The target is the tryptophan synthase alpha chain: MNKIKRLFINKKKNILNIYFTAGYPSIDSMPLILKRLQNLNIDIVEIGIPYSDPLADGNIIQKSNTKSLKNGMNISVLFYKLKKVKKYINIPIILMGYYNQFIKYGEIKFLEDCIESGVSGLILPDLPPRIYLNKYKKIFKKSKLAFIVLITPQTSLKRLKRLSSITDYFLYIVSSNSTTGTKNNINLSFLERIKEINVPKLIGFGICDKKSLNIAFKYAEGAIIGSAFIKAIKKSYLEKSIEKFIKYIIK

The starting design is a 67-residue minibinder: SLKKRVLEYMEEQKAKGEISNNELADLVAKEFKGDPDDDENFFILYNVYILLLKFGSYRAAVRFLQQ

In silico complex, binder last:
């Protein structure tokens, strides 16, 4: 049984998904982060495959990608390191990457390495859902790998209903910290649209403390924390910095 | 084109002062409400939003729009 499927059978709300970049802060960090998050009872881990972006003036996630590449991380190293710890890791793992990375690595080889590494799902945000249905759905199903679809506030109700029939186990909601300024109309309409969908929803909007985490849990079955986690973890005391952040956010 | 209009809008907002990628993504989402049945417009606006918010890269969004 897919580990993401098992999670949603056993836990209906307050799902906590932690995102980090493979190979950040160091090349050996990913297995250590996985083990620590599992021991802290995190529900899902999402691992970003670092992507080359020559415009390194981005946010903390983009800076972590740049550092990860300098540390020598790539898809082959990522799978090698996951395989080494697979027997100790039971937490669901989702990889996030670009469609071009998937193609260049080799589509079948990528899916085979996911299975061998204990990966439960993929997020390829630039893969159009219709191409997924036509080219990849069959092999994902045979591999028992989840395909997770992202939605944004611009997603119409009609498109949201279609996307909910495509995604496996949950919809991944990408949104900003939309509680300030002039956002009320967009976010209220968006929240109304997602209420009509029975598929579980995990939402990320810059969650950085318990208050913002509780707001996410009010509107969705789970929450996604990325930038705040990446900002908080420190190379020199990695395991302690992970523990400190997680205890801070849930307490 | 929609790509050109979105790019010009983003450059305008950046020129007004410091703006975060989160704020910019929301402004673009409010300004550009495409036809919900137009898959091309949806894909453009979706990608800009994901590149600004999830991937945190203004420059990647600009490059996408220039293609």
């Amino acid at each position: 049984m897919n580990k993401i499927k098992r999670l949603f059978i056993n836990k209906k709300k307050n799902i906590l998904n932690i995102y980090f970049t493979a190979g950040y802060p160091s090349i050996d960090s990913m297995p250590l982060i996985l083990k620590r998050l599992q021991n802290l009872n995190i529900d899902i881990v999402e691992i970003g495959i670092p992507y080359s972006d020559p415009l390194a003036d981005g946010n903390i996630i983009q800076k972590s990608n740049t550092k990860s590449l300098k540390n020598g991380m790539n898809i082959s190293v990522l799978f090698y390191k996951l395989k080494k710890v697979k027997k100790y890791i039971n937490i669901p793992i989702i990889l996030m990457g670009y469609y071009n990375q998937f193609i260049k690595y080799g589509e079948i080889k990528f899916l085979e390495d996911c299975i061998e590494s204990g990966v439960s799902g993929l997020i390829l945000p630039d893969l159009p859902p219709r191409i997924y249905l036509n080219k990849y759905k069959k092999i994902f199903k045979k591999s028992k790998l989840a395909f997770i679809v992202l939605i944004t506030p611009q997603t119409s109700l009609k498109r949201l209903k279609r996307l909910s029939s495509i995604t496996d186990y949950f919809l991944y909601i990408v949104s900003s910290n939309s509680t300030t300024g002039t956002k009320n109309n967009i976010n209220l309409s968006f929240l109304e649209r997602i209420k009509e969908i029975n598929v579980p929803k995990l939402i990320g909007f810059g969650i950085c403390d318990k208050k913002s985490l509780n707001i996410a849990f009010k509107y969705a079955e789970g929450a996604i924390i990325g930038s705040a986690f990446i900002k908080a973890i420190k190379k020199s005391y990695l395991e302690k910095s992970i523990e400190k952040f997680i205890k801070y956010i849930i307490k | 084109s929609l790509k050109k209009r979105v790019l010009e809008y983003m450059e305008e907002q950046k020129a007004k002062g410091e703006i975060s990628n989160n704020e910019l993504a929301d402004l673009v989402a409010k300004e550009f409400k495409g036809d919900p049945d137009d898959d091309e417009n949806f894909f453009i606006l979706y990608n800009v939003y994901i590149l600004l918010l999830k991937f945190g890269s203004y420059r990647a969004a600009v490059r996408f729009l220039q293609q």

The binder's third helix lies across a largely nonpolar patch formed by target Pro125, Leu150, Thr152 and Val174. On one side, binder aspartates meet the target's positively charged Lys158 and Arg159. On the other, the start of the fourth helix meets a target loop carrying Asp53, Leu55 and Asp57. All structures and outcomes here are computed, with nothing measured in a lab. Each variant is made from, and compared with, the best design so far, the incumbent.

What does mutating binder Arg59 to Lys do to the interaction?

Result: Nothing notable; the predicted interaction holds, and the incumbent stays. In the fourth helix, arginine rests against target Leu55 and forms a salt bridge with Asp57. Lysine touches both without the bridge, which suggests that this particular pairing contributes little.

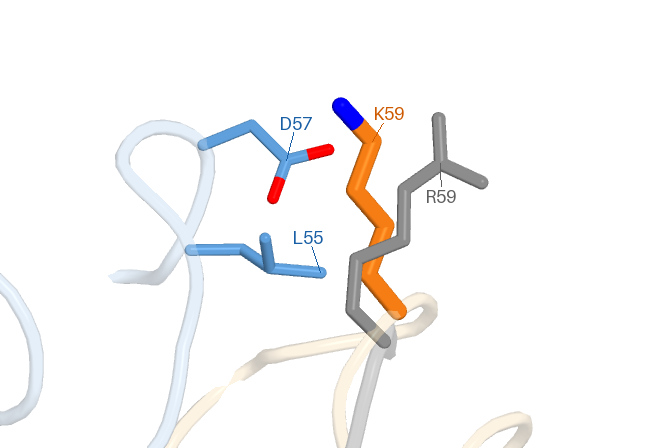
Binder Arg59 to Lys beside target Leu55 and Asp57, with the old side chain gray, the new one orange and target residues blue. Only one of the repeated predictions is pictured each time, with dashes for its possible hydrogen bonds; the text counts only contacts that most of the models share.

Weaker or stronger: the binder with Asn47 to Tyr?

Result: Far weaker, by prediction. This third-helix asparagine only grazes target Asp126, yet with tyrosine the binder cannot be placed reliably on the target. A large, rigid ring may not fit against that target loop.

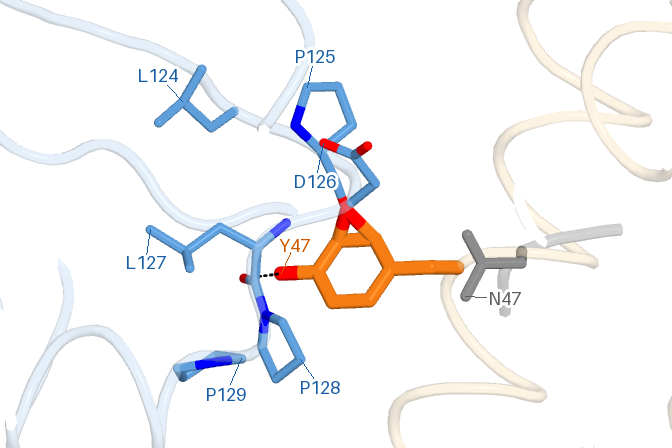
Binder Asn47 to Tyr near target Pro125, Asp126 and Leu127.

Does pairing Lys30 to Met with Asp39 to Ala leave the binder better or worse off than the incumbent?

Result: Much worse in predicted binding. In the incumbent, Lys30 on the second helix touches target Ile186, and Asp39 on the third forms a salt bridge with target Arg159. The variant yields no dependable complex. Losing the charge pair is a plausible cause, but the two mutations cannot be separated.

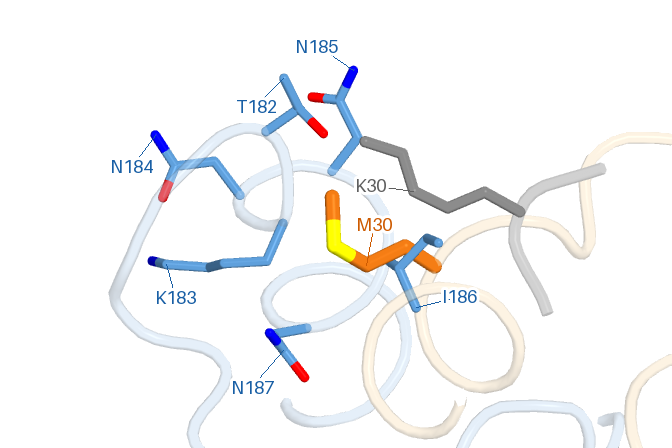
Binder Lys30 to Met, overlaid on the incumbent's pose, near target Asn185 and Ile186.

How do binder Phe42 to Ile and Leu45 to Ile together affect the interaction?

Result: They are predicted to loosen it greatly. Phe42 lies against target Thr155 and Arg159, while Leu45 brushes target Gln154. With both replaced, the binder's position becomes uncertain. Isoleucine branches close to the backbone and may sit poorly in this stretch of the third helix, though either mutation could be responsible.

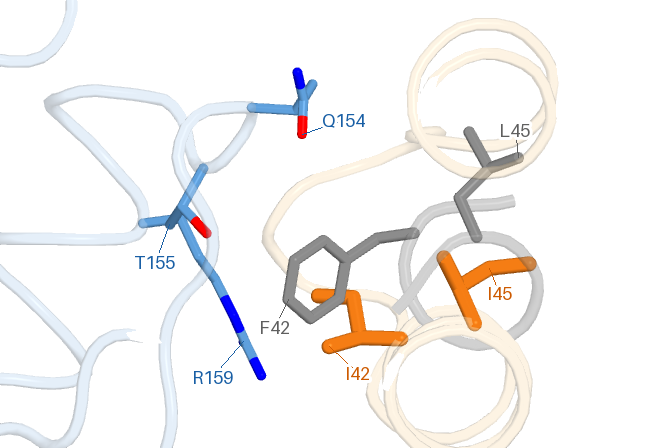
Binder Phe42 to Ile and Leu45 to Ile beside target Gln154, Thr155 and Arg159.

Is the binder weaker or stronger with Asp37 to Glu?

Result: Neither, as modelled, so Asp37 stays. This loop aspartate forms a salt bridge with target Lys158, whereas the longer glutamate only skims Lys158 and Arg159. Some third-helix packing also goes, but binder Asp35 gains hydrogen bonds to target Ser156, which may compensate.

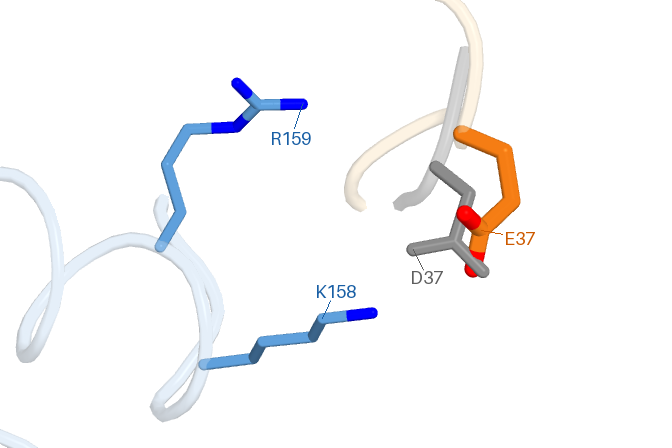
Binder Asp37 to Glu beside target Lys158 and Arg159.

Does the binder hold the target better or worse with Leu53 to Val?

Result: Better, by prediction, and this variant becomes the incumbent. Leucine, late in the third helix, contacts target Val174, Ser175 and Ser176. Valine keeps Val174 and Ser176, and binder Lys54 now reaches Val174 too, although binder Tyr46 loses its packing against target Pro125. The smaller side chain may let the helix settle more snugly against the target strand.

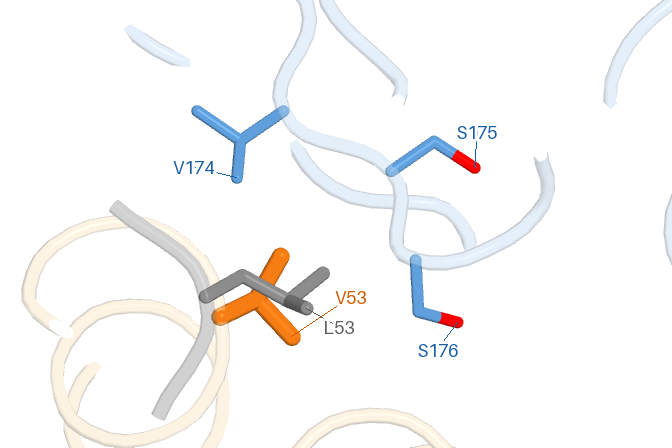
Binder Leu53 to Val against target Val174, Ser175 and Ser176.

What happens to the interaction with binder Phe42 to Leu?

Result: It is predicted to hold steady, and the incumbent is unchanged. Leucine gives up target Thr155 but still leans on Arg159, so an aromatic ring seems unnecessary here.

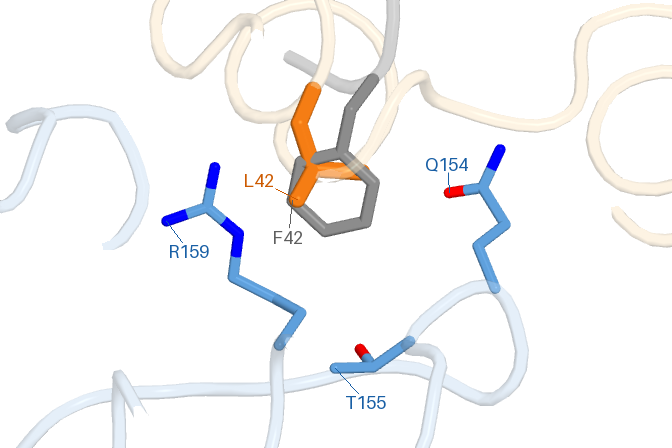
Binder Phe42 to Leu near target Gln154, Thr155 and Arg159.

Weaker or stronger: the binder carrying Ile50 to Ser?

Result: Far weaker in the prediction. Ile50 sits in the middle of the site, among target Pro125, Leu150, Thr152 and Val174. With serine, no convincing bound arrangement emerges. A small polar side chain probably leaves this greasy patch unfilled.

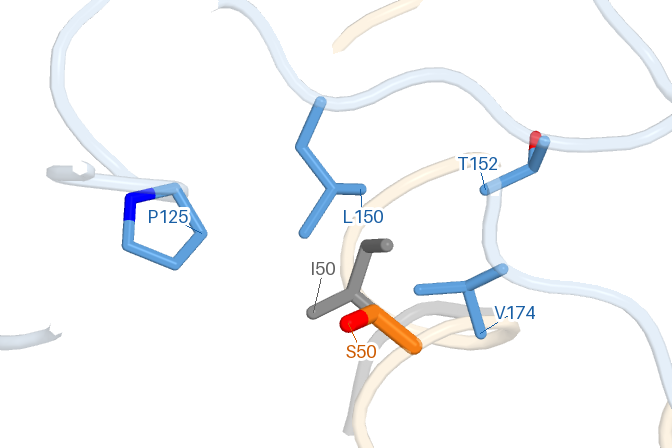
Binder Ile50 to Ser among target Pro125, Leu150, Thr152 and Val174.

Is binding better or worse after mutating binder Asp26 to Phe?

Result: Neither; computed binding looks about equal, and Asp26 stays. The second-helix aspartate hydrogen-bonds to target Ser176, while phenylalanine finds no lasting partner. Salt bridges to target Lys158 and Arg130 also drop out, as binder Asp35 picks up hydrogen bonds to target Ser156. The bond from Asp26 appears dispensable.

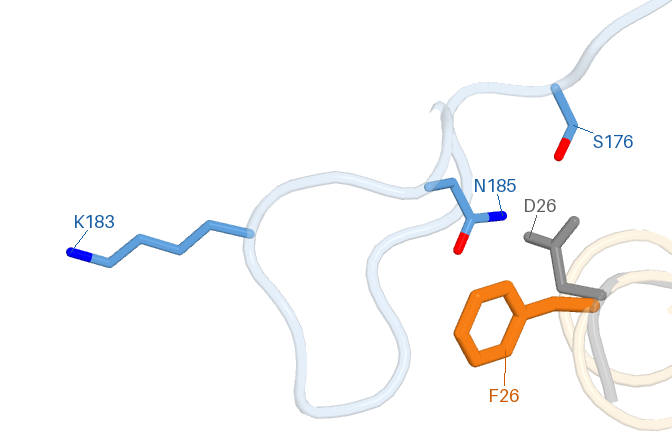
Binder Asp26 to Phe near target Ser176, Lys183 and Asn185.

What do binder Tyr46 to Glu and Arg59 to Ser do to the interaction?

Result: They tighten the predicted interaction greatly, and both enter the incumbent. Tyr46, in the third helix, lies against target Leu150 and Thr152. Glutamate keeps Thr152 and adds a hydrogen bond to target Thr155 and a salt bridge with Arg159.

At position 59, the outgoing incumbent's arginine only rests on target Leu55. Serine keeps that contact and hydrogen-bonds to the Leu55 backbone and to target Asp57. The binder's backbone also gains bonds to target Gln154 and Asn59. An acid plausibly suits the basic flank, and a short hydroxyl the opposite loop, but neither mutation can be credited alone.

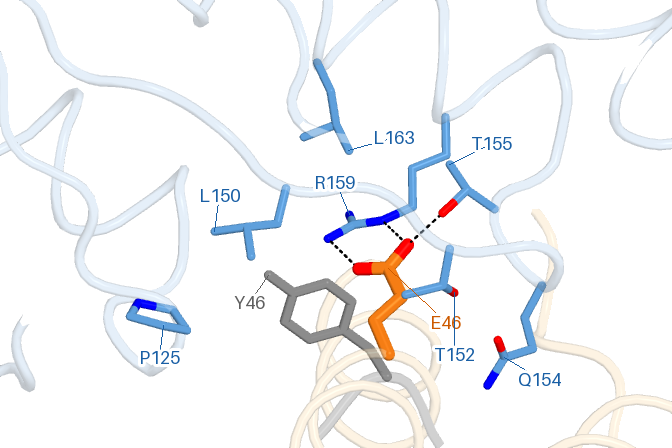
Binder Tyr46 to Glu near target Leu150, Thr152, Thr155 and Arg159.

Does Phe42 to Tyr make the binder weaker or stronger?

Result: Neither, by prediction, so the incumbent stands. Both rings contact target Gln154, Thr155, Ser156 and Arg159, and the added hydroxyl makes no new bond to the target.

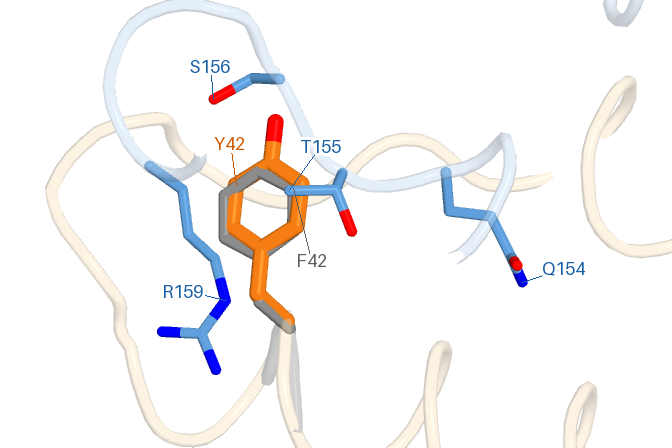
Binder Phe42 to Tyr against target Gln154, Thr155, Ser156 and Arg159.

Better or worse than the incumbent: the binder with Phe42 to Leu and Asn47 to Leu?

Result: Better in modelled binding, and both mutations carry forward. Leu42 retains only target Arg159 from the ring's contacts. Leu47 settles against target Pro125 and Asp126, which asparagine scarcely reaches. A backbone hydrogen bond to target Ser156 appears, while those from binder Gly56 and Ser59 are altered or lost.

Since Phe42 to Leu alone is neutral in an earlier incumbent, Leu47 is the likelier contributor, though it is not tested by itself. Leucine may supply nonpolar contact in a space too tight for tyrosine.

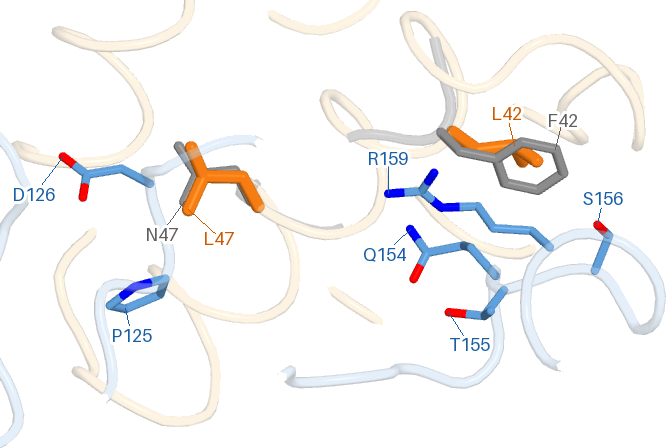
Binder Phe42 to Leu and Asn47 to Leu near target Pro125, Asp126 and Arg159.

How does binder Glu46 to Arg change the interaction?

Result: It is predicted to loosen it severely. Glutamate's links to target Thr155 and Arg159 vanish, and arginine makes no stable contact in their place. The binder shifts, also losing hydrogen bonds to target Asn177 and Ser156. Repulsion from target Arg159 is a likely reason, consistent with neutral tyrosine being tolerated here.

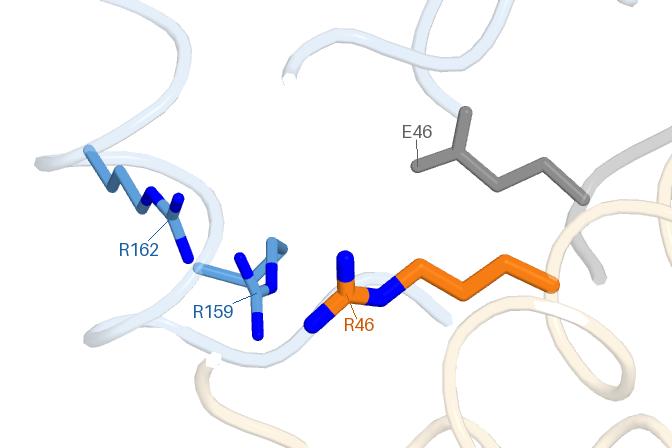
Binder Glu46 to Arg near target Arg159 and Arg162, with the incumbent overlaid on the variant's pose.

Weaker or stronger: the binder with Gln66 to Lys?

Result: Neither, as computed, and Gln66 stays. This position lies near the end of the fourth helix, where neither side chain keeps in touch with the target.

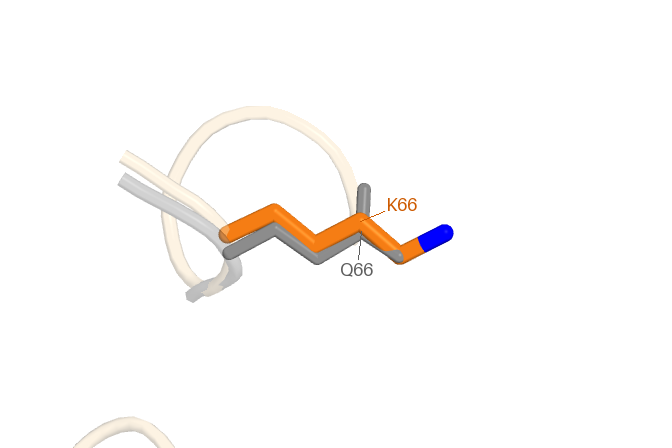
Binder Gln66 to Lys, with no target residue close enough to draw.

Do Phe43 to Leu and Ile50 to Met leave the binder gripping better or worse?

Result: Far worse, by prediction. In the incumbent, Phe43 covers target Asp126 through Pro129, and Ile50 fits against target Leu150, Thr152 and Val174. The variant has no trustworthy placement. Both replacements are nonpolar, so shape probably matters at one or both of these third-helix positions.

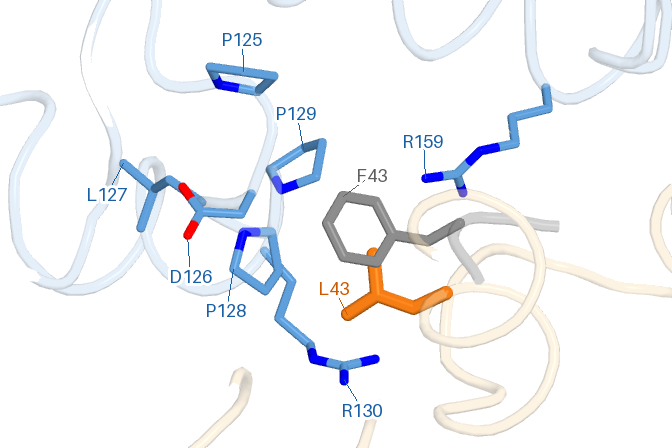
Binder Phe43 to Leu beside target Asp126, Leu127, Pro128 and Pro129.

The best design overall combines Phe42 to Leu, Tyr46 to Glu, Asn47 to Leu, Leu53 to Val and Arg59 to Ser. Its interface is modelled with confidence, and it is predicted to bind far better than the start.

Its sequence is: SLKKRVLEYMEEQKAKGEISNNELADLVAKEFKGDPDDDENLFILELVYILLVKFGSYSAAVRFLQQ

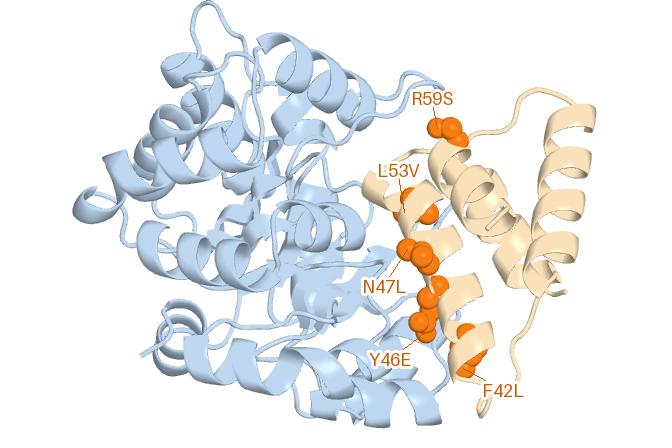
The final complex, with the target pale blue, the binder pale orange and the mutated side chains as orange spheres.

For this target, the predictions favor a binder whose third helix carries well-fitted nonpolar side chains: Phe43 and Leu47 along target Pro125 to Pro129, Ile50 on the central patch, and a compact Val53 by target Val174. Binder Tyr49 and Lys54 also make extensive contacts, the latter pairing with the target's own Glu46, but their importance is untested.

On the flanks, the predictions favor binder acids at 39 and 46 facing target Arg159, together with a small hydrogen-bonding residue at 59. Binder position 42 accepts leucine, phenylalanine or tyrosine, and positions 26, 37 and 66 tolerate the mutations tried. The changes to avoid are arginine at 46, tyrosine at 47 and serine at 50, along with the pairs Met30 with Ala39, Ile42 with Ile45, and Leu43 with Met50.